# Side-chain swaps in an antibody against a ChrR-like cupin

The target was a ChrR-like cupin domain-containing protein from Pseudomonadota.

Target sequence: MTLPATITHQEKLLTVDTTAHPFLKALGGHEGTDIFPLFMDPYNGLMVMRASFAPGLTLPLHFHTGTVHMYTISGCWYYTEYPGQKQTAGCYLYEPGGSIHQFNTPRDNEGQTEVIFMLSGCNVNFTQDGTYLGLSDAGVIKNWVDRAIREQDNGLRYIAAAVPTYAA

Starting antibody Fv, numbered sequentially along each chain: VH: QVQLVESGGGLIQPGGSLRLSCAASGFGVSSFWMSWVRQAPGKGLEWVSVILDDGSTTYADSVKGRFTISRDNSKNTLYLQMNSLRAEDTAVYYCARIDQIFYYMGYWGQGTLVTVSS VL: QSALTQPPSASGSPGQSVTISCTGTSSDPRKYGVISWYQQHPGKAPKLMIYEASLRPSGVPDRFSGSKSGNTASLTVSGLQAEDEADYYCSSFDVSEKKYVFGGGTKLTVL

Backbone model:
């Protein structure tokens, strides 16, 4: 195929196969939160990940500064604020920036809850009574991911955004 | 599975030094915050020190300047170097792994007894 | 560091409910925002029962519950059983200073 002279062809497509390696266990030190990174871009504050959550898991109340797009592959999860709104296989959830929620998986789930999500901006974690716990962005999460790959002796590879540089 | 095993406790005279070890299995000590907590005989729990995943450390006022928390990632072991020991340092010393999202101590070792007596 | 005050003892009969309090002495509410509760049987290491004031880890029965109001956290054990007889400690974590403190402990007796 001959392309028009005005088109610049990008030479490389990158594939991440989440079946080729085990998930990284206990990301951030929290048991039952297993992660497979897909795309990490600390320079634009963006990440795309698969996650696998154990039954009976509760994460901190958190505030998202950016948007979240989450698709549920299998299992079941819900927000504390919406206990009757269960998310199951095939559900896509959009979260606008400024959303405040607490993630849960039911204690009676029969297995893991599997999702894929794209997160922009930063997560700010709070206790239920509003005490600040900490924050994380793509940079913080990338550091946790890279350390977990080394320490778990996992051969997993993910797509990393290029370091910004000056044009020659 | 996650296991923590303390060792190195014993009888020491006041002013002496002792190093406790906490051998970890099922996880990497550099990936988690780790803590020492002590309990004098018949008394309550007293927090001693924490080392964060970035290597920074904090100490209880009662031990600051005398105790040093550290780790050796190649041996997957947490340490507590105790110098200038006093009778009030007599306790069972536990190591614990901290959840870095909620800051609780989810896994504990069995403890090792340190006795500081003439 | 702020002290956490617990009653030295509590008691109840089998099947009853008991509440153990944990009260902070500092005027800074941030020093009491991150609360956990631990159970310790004689000769054993502590076991986490409640984190973030009210959340239960996997494997802890739902008859253990926690709450917090102002500078006071509470652990409630309902449907008391003999094995609940133990020492109970609250702890707090100061996120800014990265330091912990434990309460003095409460011995729970099942009558």
């Amino acid at each position: 195929m001959t392309l028009p002279a005005t088109i610049t062809h990008q030479e490389k497509l990158l594939t991440v196969d989440t079946t080729a390696h085990p998930f990284l266990k206990a990301l951030g030190g929290h048991e039952g939160t297993d992660i497979f990174p897909l795309f990490m871009d600390p320079y634009n504050g963006l990440m795309v990940m698969r996650a696998s959550f154990a039954p009976g898991l509760t994460l901190p109340l958190h505030f998202h500064t950016g948007t979240v797009h989450m698709y549920t592959i299998s299992g079941c999860w819900y927000y504390t604020e919406y206990p009757g709104q269960k998310q199951t296989a095939g559900c896509y959830l959009y979260e606008p920036g400024g959303s405040i929620h607490q993630f849960n998986t039911p204690r009676d789930n029969e297995g893991q809850t599997e999702v894929i999500f794209m997160l922009s901006g930063c997560n700010v974690n709070f206790t239920q009574d509003g005490t600040y716990l900490g924050l994380s962005d793509a940079g913080v999460i990338k550091n946790w991911v890279d350390r977990a790959i080394r320490e778990q002796d996992n051969g997993l590879r993910y797509i990393a955004a290029a370091v910004p540089t000056y044009a020659a | 599975q996650v296991q923590l095993v303390e060792s190195g406790g014993g009888l020491i005279q006041p002013g002496g030094s002792l190093r406790l070890s906490c051998a970890a299995s099922g996880f990497g000590v550099s990936s988690f915050w780790m803590s020492w907590v002590r309990q004098a005989p018949g008394k309550g729990l007293e927090w001693v020190s924490v080392i964060l995943d970035d290597g920074s450390t904090t100490y209880a006022d009662s031990v600051k300047g005398r105790f040093t928390i550290s780790r050796d990632n190649s041996k997957n072991t947490l340490y507590l170097q105790m110098n200038s020991l006093r009778a009030e340092d007599t306790a069972v010393y536990y190591c614990a792994r901290i959840d870095q999202i909620f800051y609780y101590m989810g896994y504990w070792g069995q403890g090792t007894l340190v006795t500081v007596s003439s | 560091q702020s002290a956490l005050t617990q009653p030295p003892s509590a008691s109840g009969s089998p099947g009853q409910s008991v509440t153990i309090s944990c009260t902070g002495t500092s005027s800074d509410p941030r020093k009491y925002g991150v609360i956990s509760w631990y159970q310790q049987h004689p000769g054993k290491a502590p076991k986490l029962m409640i984190y973030e004031a009210s959340l239960r880890p996997s494997g802890v029965p739902d008859r253990f519950s926690g709450s917090k109001s102002g500078n006071t956290a509470s652990l409630t054990v309902s449907g008391l059983q003999a094995e609940d007889e133990a020492d109970y400690y609250c702890s707090s974590f100061d996120v800014s200073e990265k330091k912990y403190v434990f309460g003095g402990g409460t011995k729970l007796t099942v009558l």

All structures and binding outcomes here were computed, and none was measured in an assay.

## 1. Heavy Asp99Asn

Asp99, in CDR-H3, lay against target His30 and hydrogen-bonded to it. In the model, the swap appeared to improve binding, and this variant became the incumbent.

Asn99 kept those contacts and added a hydrogen bond to the backbone of target Gly29. An amide can donate hydrogen bonds where a carboxylate cannot, which probably suited this loop.

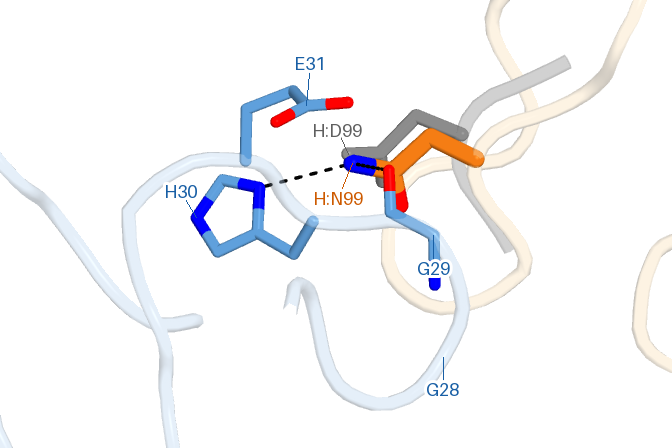
Heavy Asp99Asn beside target Gly29 and His30, with the old side chain gray, the new one orange and target residues blue. Each close-up shows one of several predicted models, with close polar atoms joined by dashes; the discussion ignores those that don't recur across predictions.

## 2. Heavy Gly28Tyr + Asp53Asn + Tyr103Asn

The Gly28 backbone bonded to target Glu151, Asp53 formed a salt bridge with target Arg147, and Tyr103 rested on target Leu133 and bonded to its backbone. The swaps sharply reduced predicted affinity, and the incumbent stayed.

The antibody could not be placed reliably. Losing a charge pair and an aromatic contact may have hurt, but no single swap could be blamed.

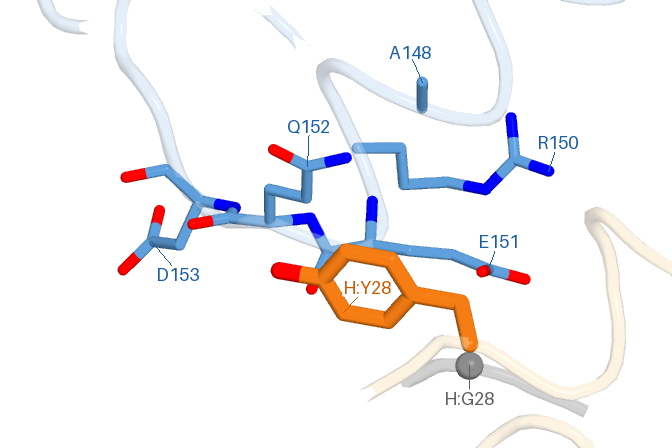
Heavy Gly28Tyr, laid onto the earlier pose, near target Arg150, Glu151 and Gln152.

## 3. Heavy Arg97Lys + light Gly33Ser + Tyr51Asp

Heavy Arg97 formed a salt bridge with target Glu31. Light Gly33 grazed target Thr127 and Thr131, while light framework Tyr51 brushed target His30 and Thr58. With these swaps, the target was expected to be held far more weakly, so they were dropped.

No trustworthy pose emerged, leaving the cause unclear.

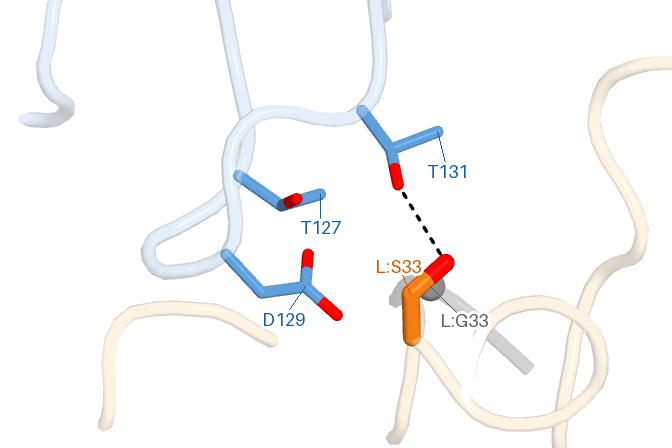
Light Gly33Ser near target Thr127, Asp129 and Thr131.

## 4. Heavy Phe32Tyr + Ile101Trp + Gly106Ala

Phe32, in CDR-H1, covered target Gly28 and Gly29. In CDR-H3, Ile101 touched target Pro60 and Trp144, and Gly106 had no lasting contact. The variant looked like a better binder in the prediction and became the incumbent.

Tyr32 added a hydrogen bond to the backbone of target Ala26, while Ala106 made no steady contact. Trp101 kept its predecessor's partners, reached target Gly28, His30 and Leu59, and bonded to the backbone of target Leu27. Its broad ring plausibly filled the site better, although the three swaps were not separated.

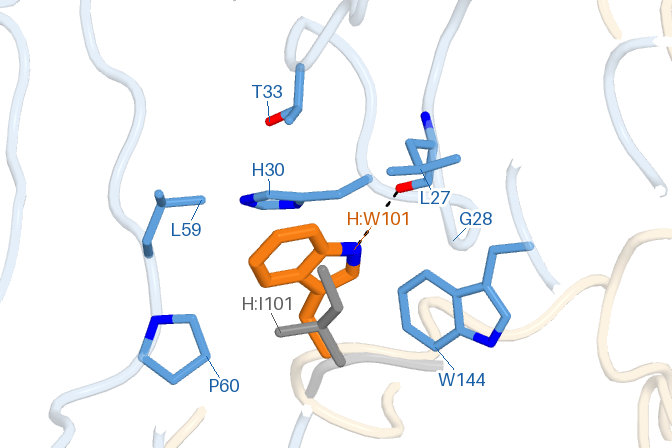
Heavy Ile101Trp among target Leu27, Gly28, His30, Leu59, Pro60 and Trp144.

## 5. Heavy Tyr32Trp + light Arg56Gln

Heavy Tyr32 touched target Ala26, Gly28 and Gly29. Light Arg56, in CDR-L2, made a backbone hydrogen bond to target Arg107, with their positive charges close together. Modelled binding appeared no better or worse, and the incumbent stood.

Trp32 gave up target Ala26 but reached Arg147 and Glu151, and Gln56 added a bond to target Arg107. Heavy Asp53 lost its salt bridge, so gains and losses may have cancelled.

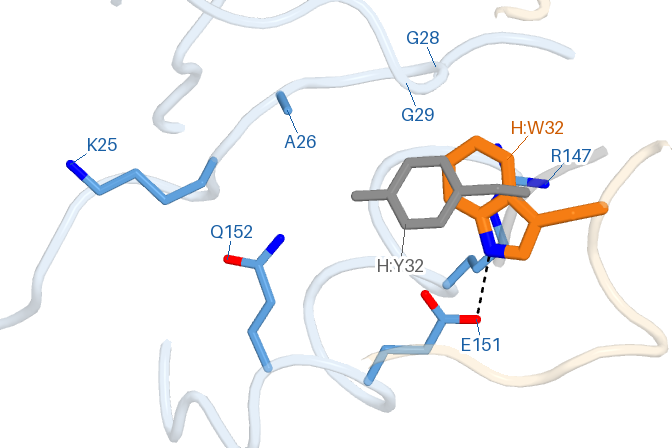
Heavy Tyr32Trp near target Ala26, Gly28, Gly29, Arg147 and Glu151.

## 6. Heavy Tyr104His

Tyr104, in CDR-H3, only skimmed target His30. The swap was about neutral for predicted affinity and was not kept.

His104 had no persistent target contact, suggesting that this position contributed little directly.

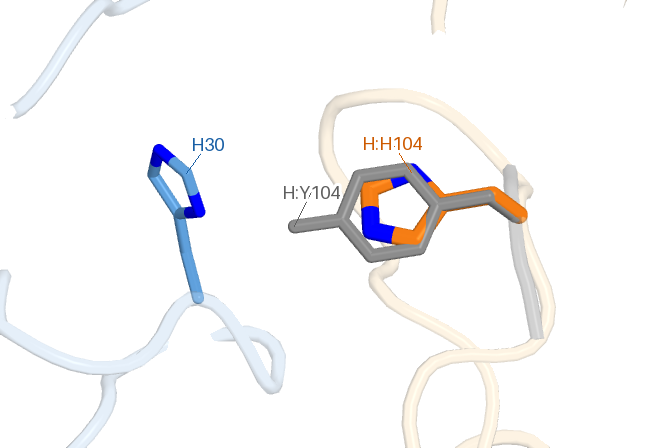
Heavy Tyr104His near target His30.

## 7. Heavy Gly28Asp + Gln100Met

Heavy Gly28 now scarcely reached target Glu151. Gln100 lay against target Gly28 and Trp144, with a backbone-to-backbone bond to that glycine. With both swaps, the target was predicted to be held more tightly, making this the incumbent.

Asp28 pressed against target Glu151 and bonded to it through its own backbone, despite their like charges. Met100 kept the glutamine's contacts, and its nonpolar side chain may have suited target Trp144 better. Either swap could have been responsible. Heavy Arg97 lost its salt bridge, which was apparently dispensable.

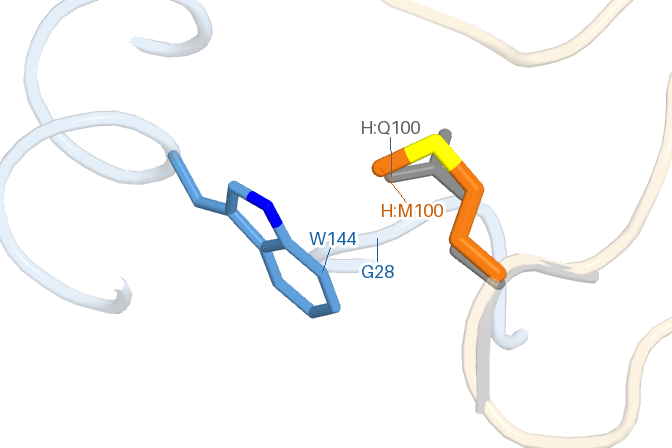
Heavy Gln100Met beside target Gly28 and Trp144.

## 8. Heavy Asp28Asn + Phe102Tyr

Asp28 adjoined target Glu151, and Phe102, in CDR-H3, nestled among target His30, Thr58, Leu59 and Pro60. The variant looked like a worse binder in the model and was set aside.

Asn28 kept its contacts without the repulsion, and Tyr102 bonded to the backbone of target Thr58 and Leu59. These apparent gains did not explain the decline, though burying a hydroxyl can cost more than its bonds repay.

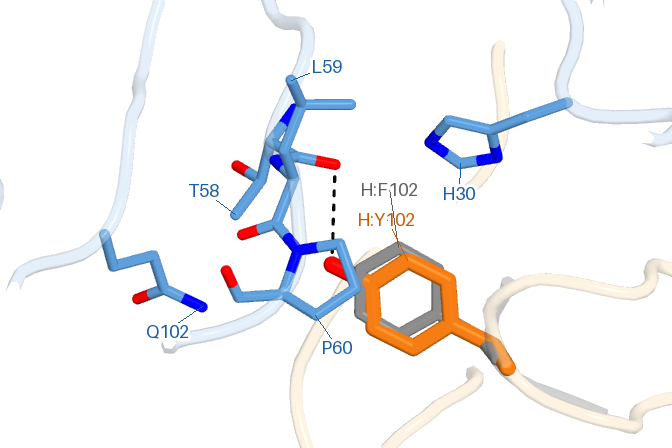
Heavy Phe102Tyr among target His30, Thr58, Leu59 and Pro60.

## 9. Light Arg56Gln

Arg56 lay against the like-charged target Arg107 and bonded to it through its own backbone. Made alone, the swap appeared to leave computed binding much the same, so the arginine stayed.

Gln56 added a hydrogen bond, and light Asp62 gained a salt bridge to target Arg107. The repulsion had probably cost little, perhaps because water screened it.

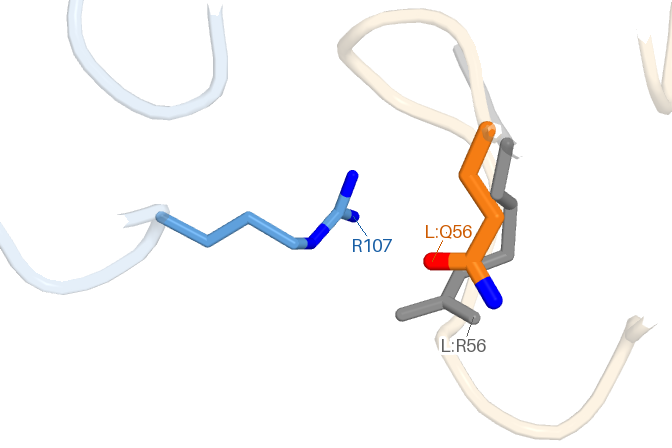
Light Arg56Gln beside target Arg107.

## 10. Heavy Tyr32Glu + Tyr107Asp + light Arg56Thr

Heavy Tyr32 covered target Gly28 and Gly29 and now bonded to target Glu151. Heavy Tyr107 bonded to target Glu31, and light Arg56 touched target Arg107. The swaps greatly reduced predicted affinity and were discarded.

Glu32 lost the ring's contacts and put negative charge beside target Glu151. Asp107 lost its partner, and Thr56 hardly reached the target. Replacing rings with acids near glutamates probably did much of the damage.

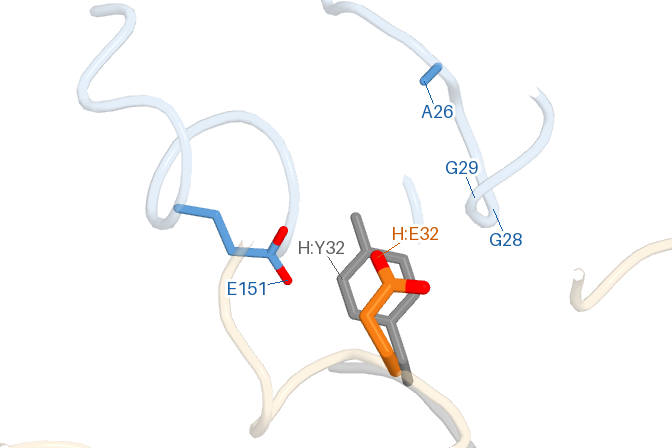
Heavy Tyr32Glu near target Gly28, Gly29 and Glu151.

## 11. Heavy Phe102Ser + light Glu52Met

Heavy Phe102 occupied the patch around target Leu59 and Pro60, while light Glu52, in CDR-L2, touched target Thr127. A much weaker hold was predicted, and the incumbent remained.

Met52 additionally reached target Leu133, but Ser102 merely grazed target Pro60. Heavy Asn99 and Tyr103 also lost hydrogen bonds, suggesting that the ring had helped seat the whole loop.

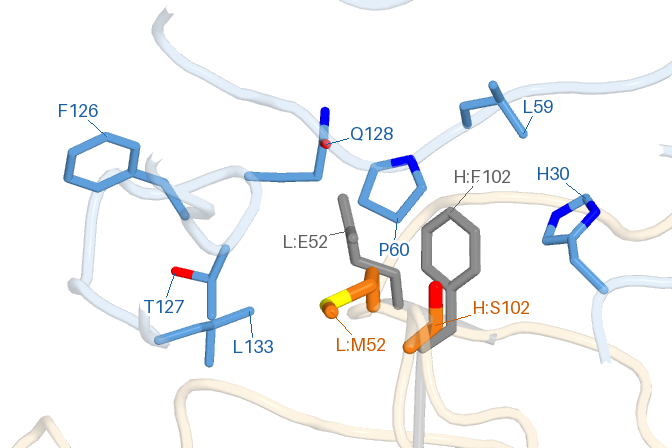
Light Glu52Met and heavy Phe102Ser, with target His30, Leu59, Pro60, Thr127 and Leu133.

## 12. Heavy Phe102His + light Ser58Arg

Heavy Phe102 contacted target His30 and Thr58 through Pro60. Light Ser58, in CDR-L2, brushed target Arg107. The modelled variant looked like a worse binder than the incumbent and was not retained.

His102 still touched target Leu59 and Pro60 and bonded to target His30 and the Thr58 backbone. Arg58 stretched along target Ala54 to Leu57. However, heavy Asn99 and Tyr103 again lost bonds, so a polar ring may have been an imperfect substitute.

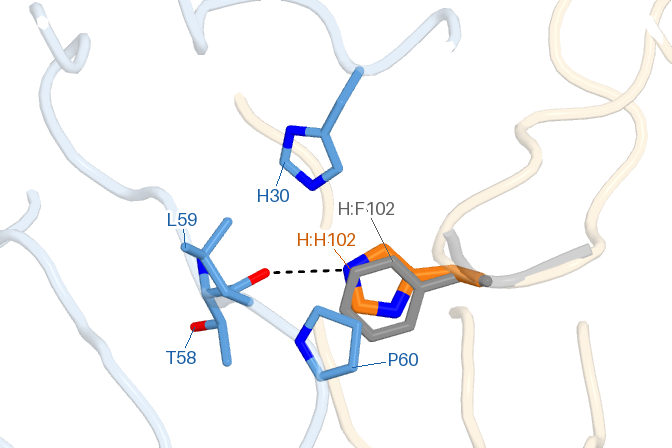
Heavy Phe102His among target His30, Thr58, Leu59 and Pro60.

## 13. Heavy Asp28Asn + Phe102Asp + light Arg56Val

Heavy Asp28 met target Glu151, heavy Phe102 sat on the target's Leu59 and Pro60 patch, and light Arg56 met target Arg107. In the model, the swaps appeared to leave binding far worse, and none was kept.

Asn28 lost the backbone bond, Val56 lost steady contact, and Asp102 left the patch for target Leu133. A charged side chain was probably ill suited to that largely nonpolar surface.

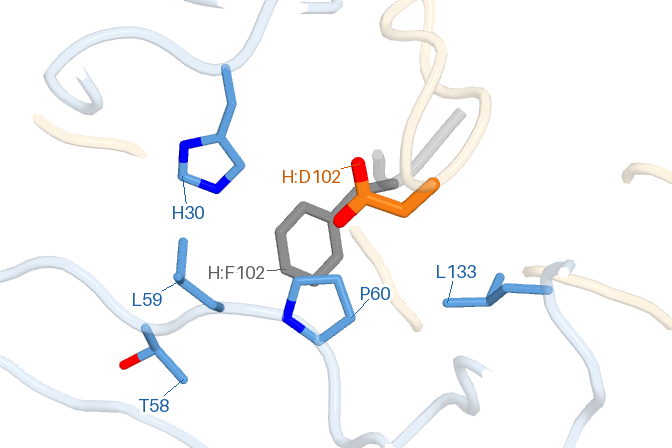
Heavy Phe102Asp with target His30, Leu59, Pro60 and Leu133.

## 14. Heavy Tyr103Asn + Tyr104Pro + light Leu55Ala

Heavy Tyr103 held target Leu133, heavy Tyr104 skimmed target His30, and light Leu55, in CDR-L2, touched target Thr58. The swaps cut predicted affinity steeply, leaving the incumbent in place.

The antibody shifted on the target. Asn103 had no stable contact, Pro104 met target His30, and Ala55 moved onto target Leu59 and Pro60. Losing the Tyr103 ring, or constraining the loop with proline, may have unseated CDR-H3.

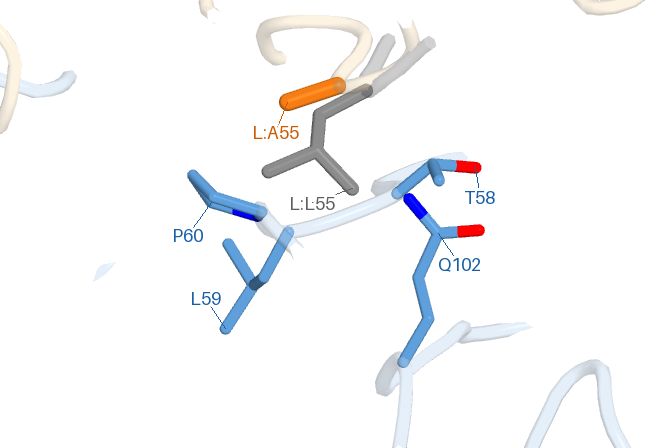
Light Leu55Ala near target Thr58, Leu59 and Pro60, with the old binder laid onto the new pose.

## What the predictions favored

Variant 7 was the best overall, carrying heavy Gly28Asp + Phe32Tyr + Asp99Asn + Gln100Met + Ile101Trp + Gly106Ala. It was predicted to bind far better than the start, with a confidently modelled interface.

Final sequence: VH: QVQLVESGGGLIQPGGSLRLSCAASGFDVSSYWMSWVRQAPGKGLEWVSVILDDGSTTYADSVKGRFTISRDNSKNTLYLQMNSLRAEDTAVYYCARINMWFYYMAYWGQGTLVTVSS VL: QSALTQPPSASGSPGQSVTISCTGTSSDPRKYGVISWYQQHPGKAPKLMIYEASLRPSGVPDRFSGSKSGNTASLTVSGLQAEDEADYYCSSFDVSEKKYVFGGGTKLTVL

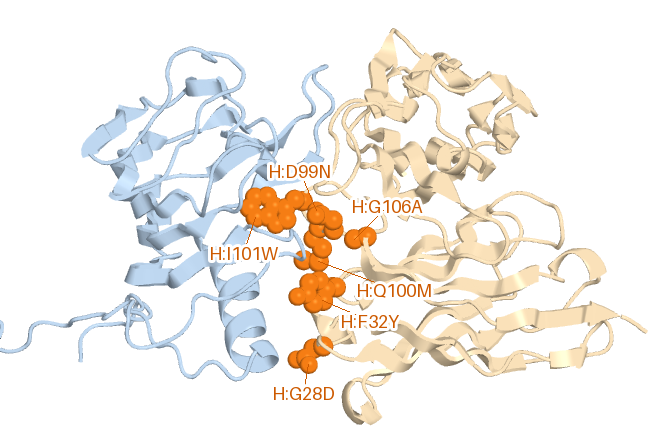
The final complex, with the target pale blue, the antibody pale orange and side chains that differ from the start as orange spheres.

CDR-H3 carried the core of the interface. The predictions favored an amide at heavy 99 for target Gly29 and His30, and large hydrophobic side chains at heavy 100 to 102 for target Leu59, Pro60 and Trp144. Every variant replacing heavy Phe102 or Tyr103 fared worse, though each included other swaps.

Around that core, the favored design had an aromatic ring at heavy 32 over the target's paired glycines, heavy Asp28 against target Glu151, heavy Asp53 paired with target Arg147, and heavy Tyr107 on target Glu31. Histidine at heavy 104 and glutamine at light 56 were tolerated without benefit.

The predictions argued against trading the contacting rings for small or acidic side chains, and against assuming that an extra hydrogen bond or a relieved repulsion would tighten binding.